The target was SPRY domain-containing SOCS box protein 3.

Target sequence: MHGHVGEHWEWDMDAKSPAARLSPCRRAVYFHTDPVLESEGTAGVRGTKGFSHGEHYWEIEFLEPPCGSSVMVGLGTKKALLHTGNYQFIDLLGMDCESWGLSYKGSVWHGGESRTYTQPFYDKSTVIGVLLNLHTGTLVFYRNGSSLGLAFSGLDQVGAPLYPLVSSTAPETELFLGLRTCQFTSLQERCLQAIAQTLGQRAAADSLPLPAALQEQLGVRWGHPSRTLLGVRT

Starting nanobody, numbered sequentially along the chain: QVQLVESGGGLVQAGGSLRLSCAASRSDLSSMVVGWYRQAPGKQRELVADIDHRGYTSYADSVKGRFTIARDNAKNTAYLQMNSLKPEDTAVYYCNAFRGRRIGDTLWGQGTQVTVSS

All structures and binding effects here were computed rather than measured, so experiments might show something different.

## Mutant 1: G100T+R101E

With G100T+R101E in CDR3, the binder was predicted to hold the target about as before. G100 had only grazed the target, whereas threonine packed against target L63. Reversing the charge at 101 removed a salt bridge to target E64, and contacts with target H8, P24 and A28 also disappeared. Gains and losses may have cancelled. The starting design remained the parent, the best so far.

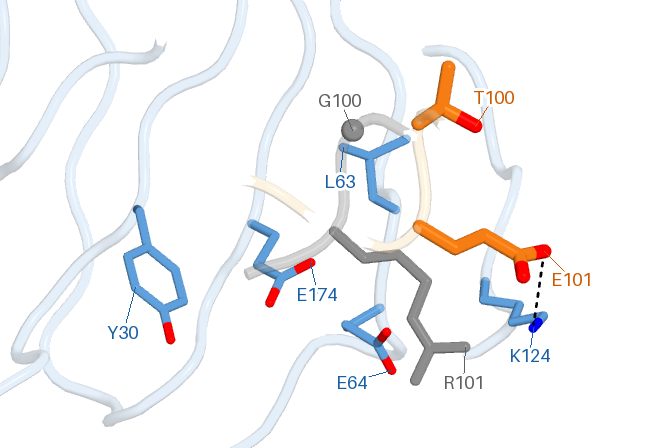
G100T+R101E near target Y30, L63, E64 and E174, with old side chains gray, new ones orange and target residues blue. Only one of the repeated predictions is pictured each time, with dashes for its possible hydrogen bonds; some don't hold up in repeat predictions, and the text doesn't count them.

## Mutant 2: H53R+G100M

Relative to the parent, H53R+G100M was expected to bind far worse. In CDR2, H53 had hydrogen-bonded to target E61 and packed against it and F176, both strand residues. Arginine could in principle pair with glutamate, but may have been too long here. The mutant had no reliable modelled pose, and neither mutation could be blamed alone.

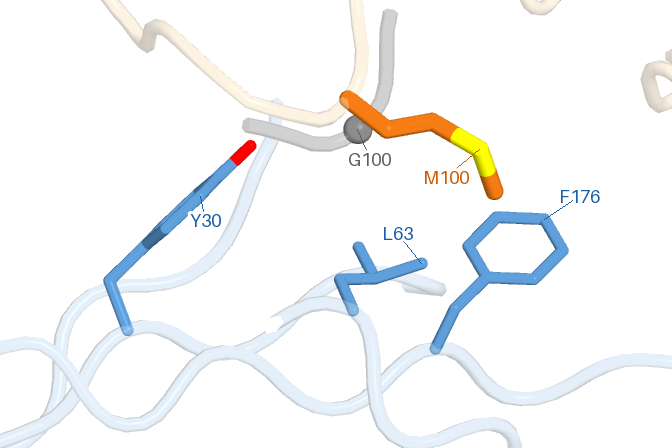
G100M near target Y30, L63 and F176.

## Mutant 3: F98L

F98L, in CDR3, weakened predicted binding. The phenylalanine had rested against target S23, C25 and A28. Leucine kept the hydrophobic character but perhaps fitted that patch less well in this parent; its placement was too uncertain to tell.

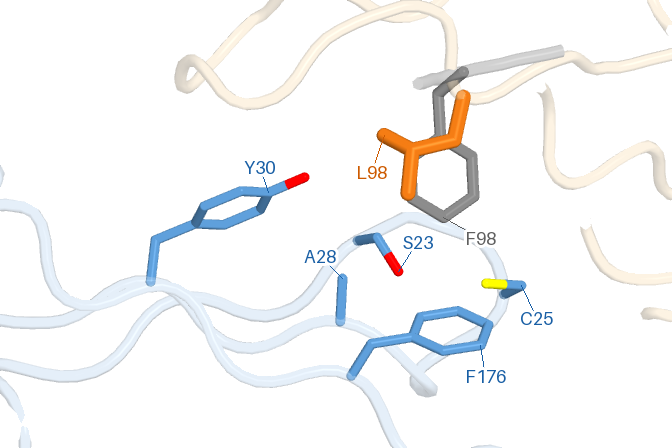
F98L near target S23, C25 and A28.

## Mutant 4: D52L

For D52L, the prediction was much weaker binding. This CDR2 aspartate had formed a salt bridge with R27, on a target loop, while touching target F176. Leucine is similar in shape but cannot pair with a charge, which may have mattered. No dependable pose emerged.

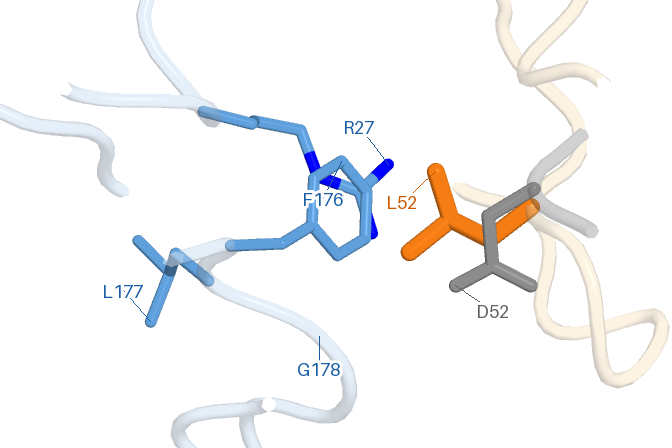
D52L laid onto the parent's pose, near target R27 and F176.

## Mutant 5: F98T

Once F98T was introduced, the binder was expected to bind far more loosely. Threonine is short and branches near the backbone, so it may have left target S23, C25 and A28 uncovered, with nothing in this parent to compensate. Its own contacts could not be established.

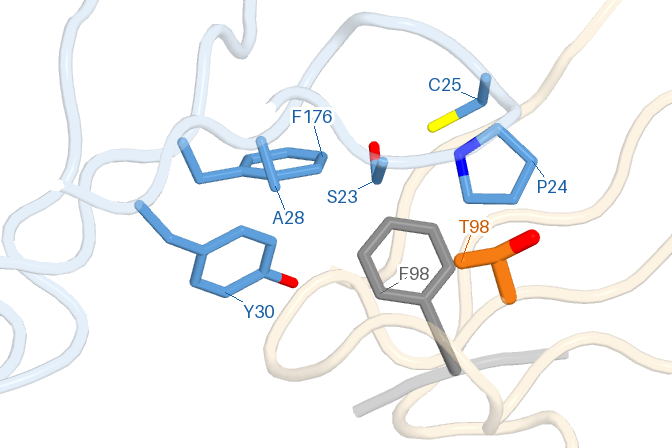
F98T near target S23, C25 and A28.

## Mutant 6: F98W

Compared with the parent, F98W was predicted to bind about equally well. Tryptophan kept the contact with target A28 and traded S23 and C25 for F176. Meanwhile, binder R101 lost its salt bridge to target E64, and binder W108 left target P24. The larger ring seemed to rearrange contacts without net benefit, so F98 stayed.

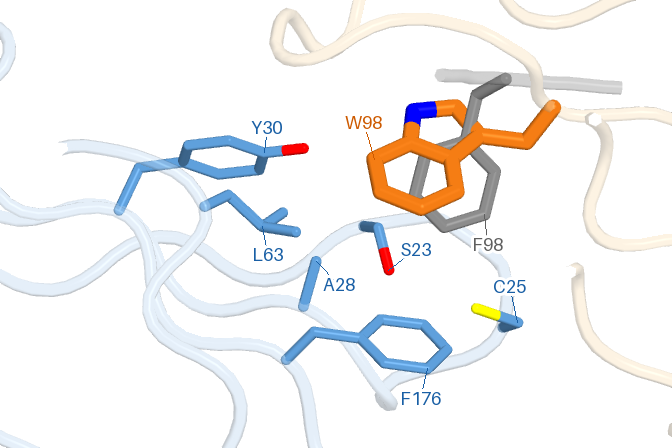
F98W near target S23, C25, A28 and F176.

## Mutant 7: D50E+S58A

D50E+S58A, both in CDR2, greatly weakened predicted binding and left the pose uncertain. D50 had packed and formed a salt bridge with target R27, and S58 had hydrogen-bonded to target H8. Glutamate kept the charge but extended it by one carbon, while alanine removed the hydroxyl. Either could have caused the loss.

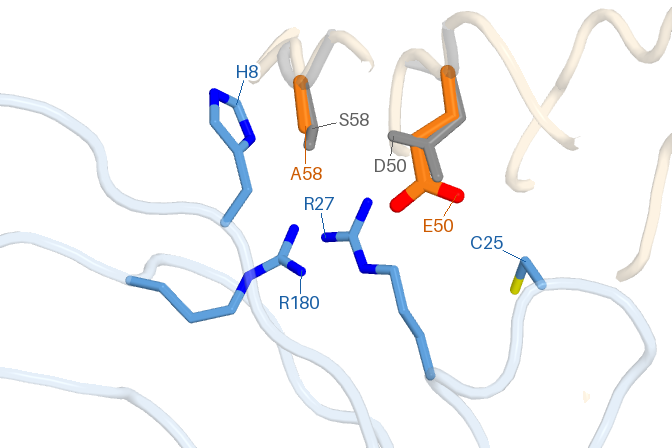
D50E+S58A laid onto the parent's pose, near target H8 and R27.

## Mutant 8: F98Y

F98Y was predicted to weaken binding. Tyrosine added only a hydroxyl to the ring lying against target S23, C25 and A28, yet no trustworthy pose was found. The contacts did not explain why this fared worse than the bulkier tryptophan.

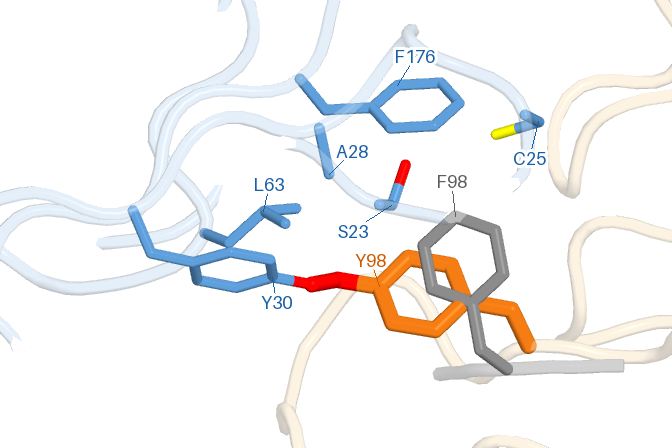
F98Y near target S23, C25 and A28.

## Mutant 9: D50M+F98M

With D50M+F98M in place, modelled binding was far looser, without a credible pose. Methionine at 50 could not form the salt bridge to target R27, and at 98 it replaced a rigid ring beside target C25 with a flexible chain. Their separate costs were unknown.

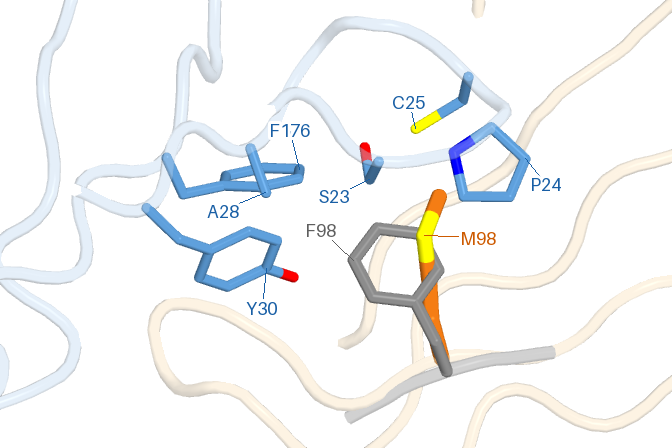
F98M laid onto the parent's pose, near target S23, C25 and A28.

## Mutant 10: R102F

Relative to the parent, R102F in CDR3 was predicted to bind better. Both the arginine and the phenylalanine only brushed target Y30 and E174, so the contacts did not account for the gain. An aromatic ring is a plausible neighbour for tyrosine, but no firm packing appeared at this stage. This mutant became the parent.

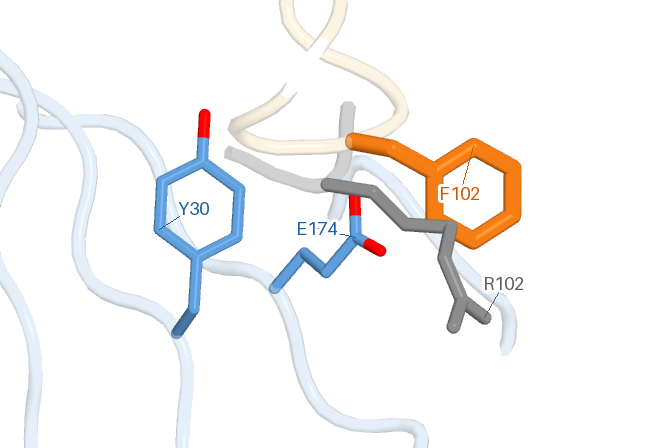
R102F near target Y30 and E174.

## Mutant 11: S58D+G100I

S58D+G100I, spanning CDR2 and CDR3, strengthened predicted binding. Aspartate kept serine's hydrogen bond to target H8, packed against that residue and added a salt bridge to target R180. Where glycine had made only glancing contact, isoleucine packed against the hydrophobic target residues L63 and F176, and its backbone hydrogen-bonded to target Y30.

Binder framework residues Y37 and L47 lost their hold on the target's P24–C25 loop, but the new contacts apparently outweighed this. Both mutations were carried forward, with their individual contributions unresolved.

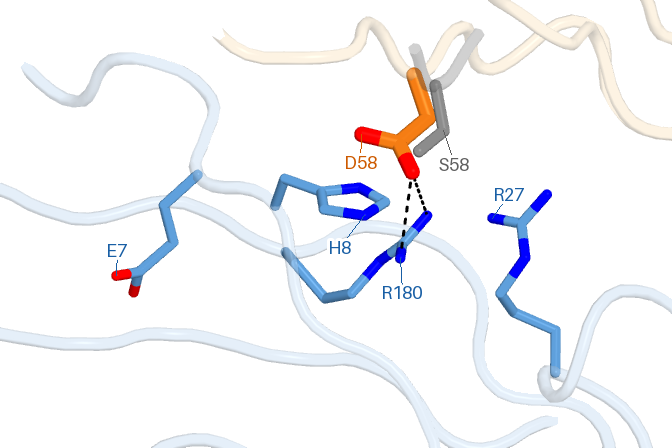
S58D near target H8 and R180.

## Mutant 12: D52M

For D52M, the computed result was much weaker binding and no reliable pose. In this parent, D52 packed against target F176 without a clear salt bridge to R27, so losing that bridge was an incomplete explanation. Together with D52L, the result suggested that hydrophobic replacements suited this site poorly.

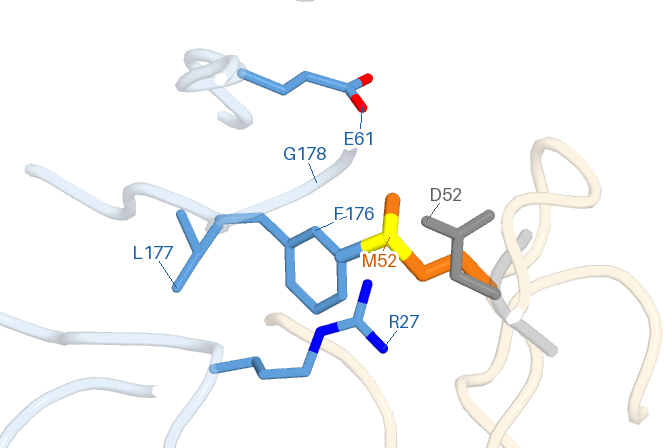
D52M laid onto the parent's pose, near target R27 and F176.

## Mutant 13: H53Y+Y59F

Once H53Y+Y59F was introduced in CDR2, the binder was predicted to bind far more loosely, and its placement was unclear. Binder Y59 had scarcely touched target H8, whereas H53 had hydrogen-bonded to target E61 and packed on F176. The larger ring at 53 was therefore the likelier cause, though it was not tested alone.

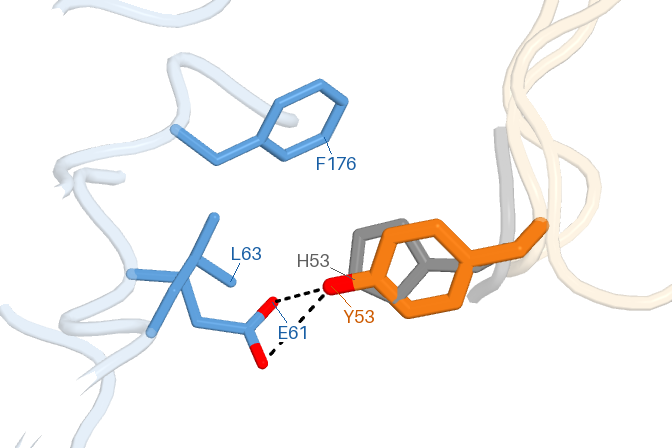
H53Y near target E61, L63 and F176.

## Mutant 14: V33L

Against the parent, V33L in CDR1 was expected to bind far better. Valine had packed against target F176; leucine, one carbon longer, packed against C25 instead. Its reach may have restored hydrophobic contact with the loop that the framework had released in mutant 11. This mutant became the parent.

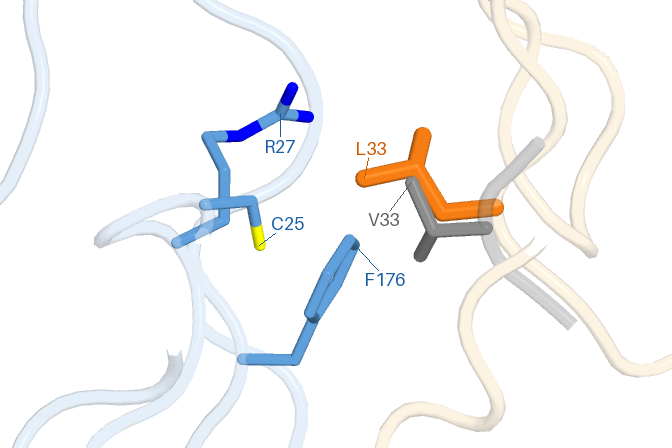
V33L near target C25, R27 and F176.

## Mutant 15: R54M+F98D

R54M+F98D, in CDR2 and CDR3, strengthened predicted binding. R54 no longer had its original salt bridge to target E59, and methionine preserved its packing on the hydrophobic target V127 without the charge. Aspartate at 98 gave up the ring's packing on target S23 and C25, only skimming P24 and C25.

The contacts did not explain the gain, nor could either mutation take the credit. With binder L33 now covering target C25, F98 may have become dispensable. Both mutations were kept.

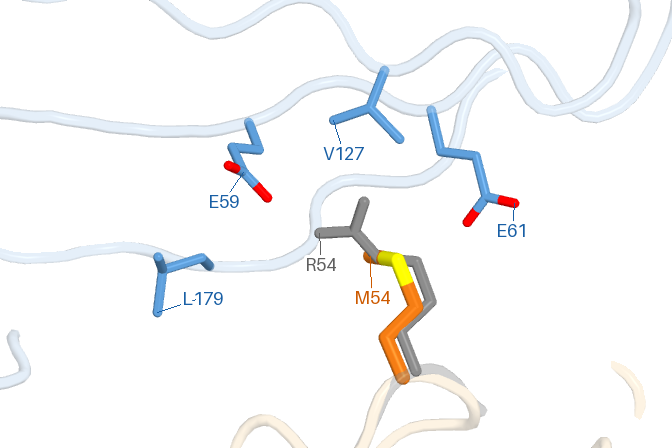
R54M near target E59, V127 and L179.

## Mutant 16: G104E+T106D

For G104E+T106D in CDR3, the prediction was weaker binding. Neither original residue had steadily touched the target; glutamate did not either, and aspartate merely grazed target P24. However, backbone hydrogen bonds from binder R101 to target Y30 and from binder F102 to target E174 were lost, suggesting a disturbed loop.

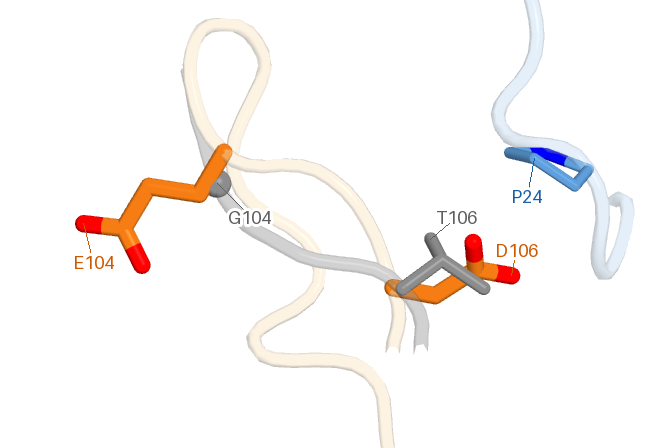
G104E+T106D near target P24.

## Mutant 17: G104E

With G104E alone, the binder was again expected to bind more loosely, so T106D was not needed for a loss. Neither glycine nor glutamate made lasting target contact, leaving no direct explanation. Glycine may have allowed a CDR3 shape that glutamate disfavoured. The parent stayed unchanged.

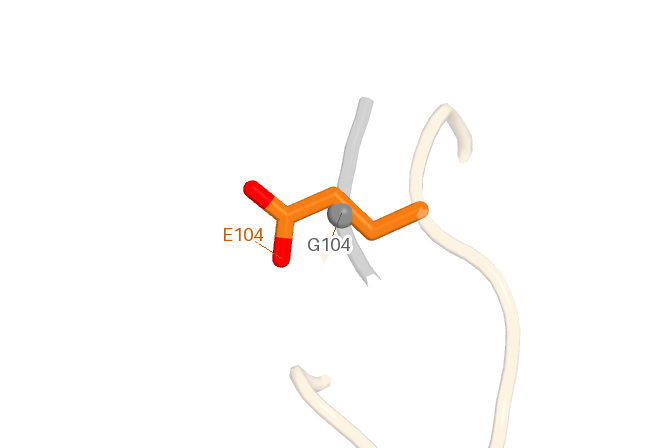
G104E, with no target residue close enough to be drawn.

## What the predictions favored

The best design was mutant 15, carrying V33L+R54M+S58D+F98D+G100I+R102F. It was predicted to bind far better than the starting nanobody, with a confidently modelled interface.

Final sequence: QVQLVESGGGLVQAGGSLRLSCAASRSDLSSMLVGWYRQAPGKQRELVADIDHMGYTDYADSVKGRFTIARDNAKNTAYLQMNSLKPEDTAVYYCNADRIRFIGDTLWGQGTQVTVSS

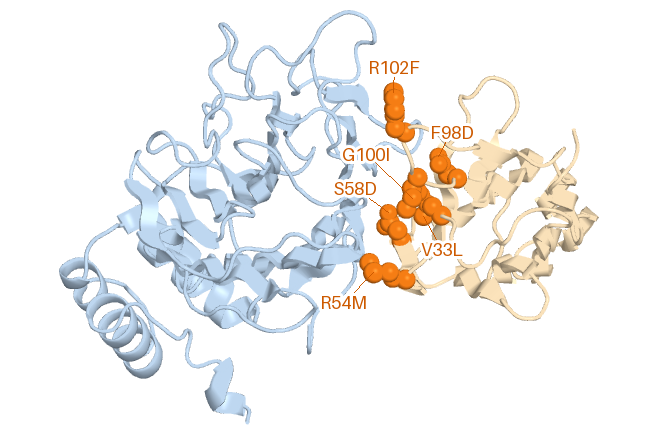
The final complex, with the target pale blue, the binder pale orange and side chains that differ from the start as orange spheres.

In CDR2, the predictions favored short acidic side chains facing the target's arginines: D50 and D52 at R27, and D58 at R180 and H8. Histidine at 53 suited target E61 and F176. Nearby, binder M54 and Y56 covered target V127 and L179.

Elsewhere they favored well-placed hydrophobic side chains. Leucine at 33 met target C25, isoleucine at 100 met target L63 and F176, and phenylalanine at 102 ultimately packed on target R21, Y30 and T33. Binder R101 paired with target E64 and E174, while the backbone of residues 100–102 hydrogen-bonded to target Y30 and E174.

The predictions argued against hydrophobic replacements at 52 and glutamate at 104. Changes at 50 and 53 also fared badly, though only in pairs. Position 98 seemed to depend on context: it was best left as phenylalanine or tryptophan in the starting design, and accepted aspartate later, alongside M54 and with L33 covering target C25.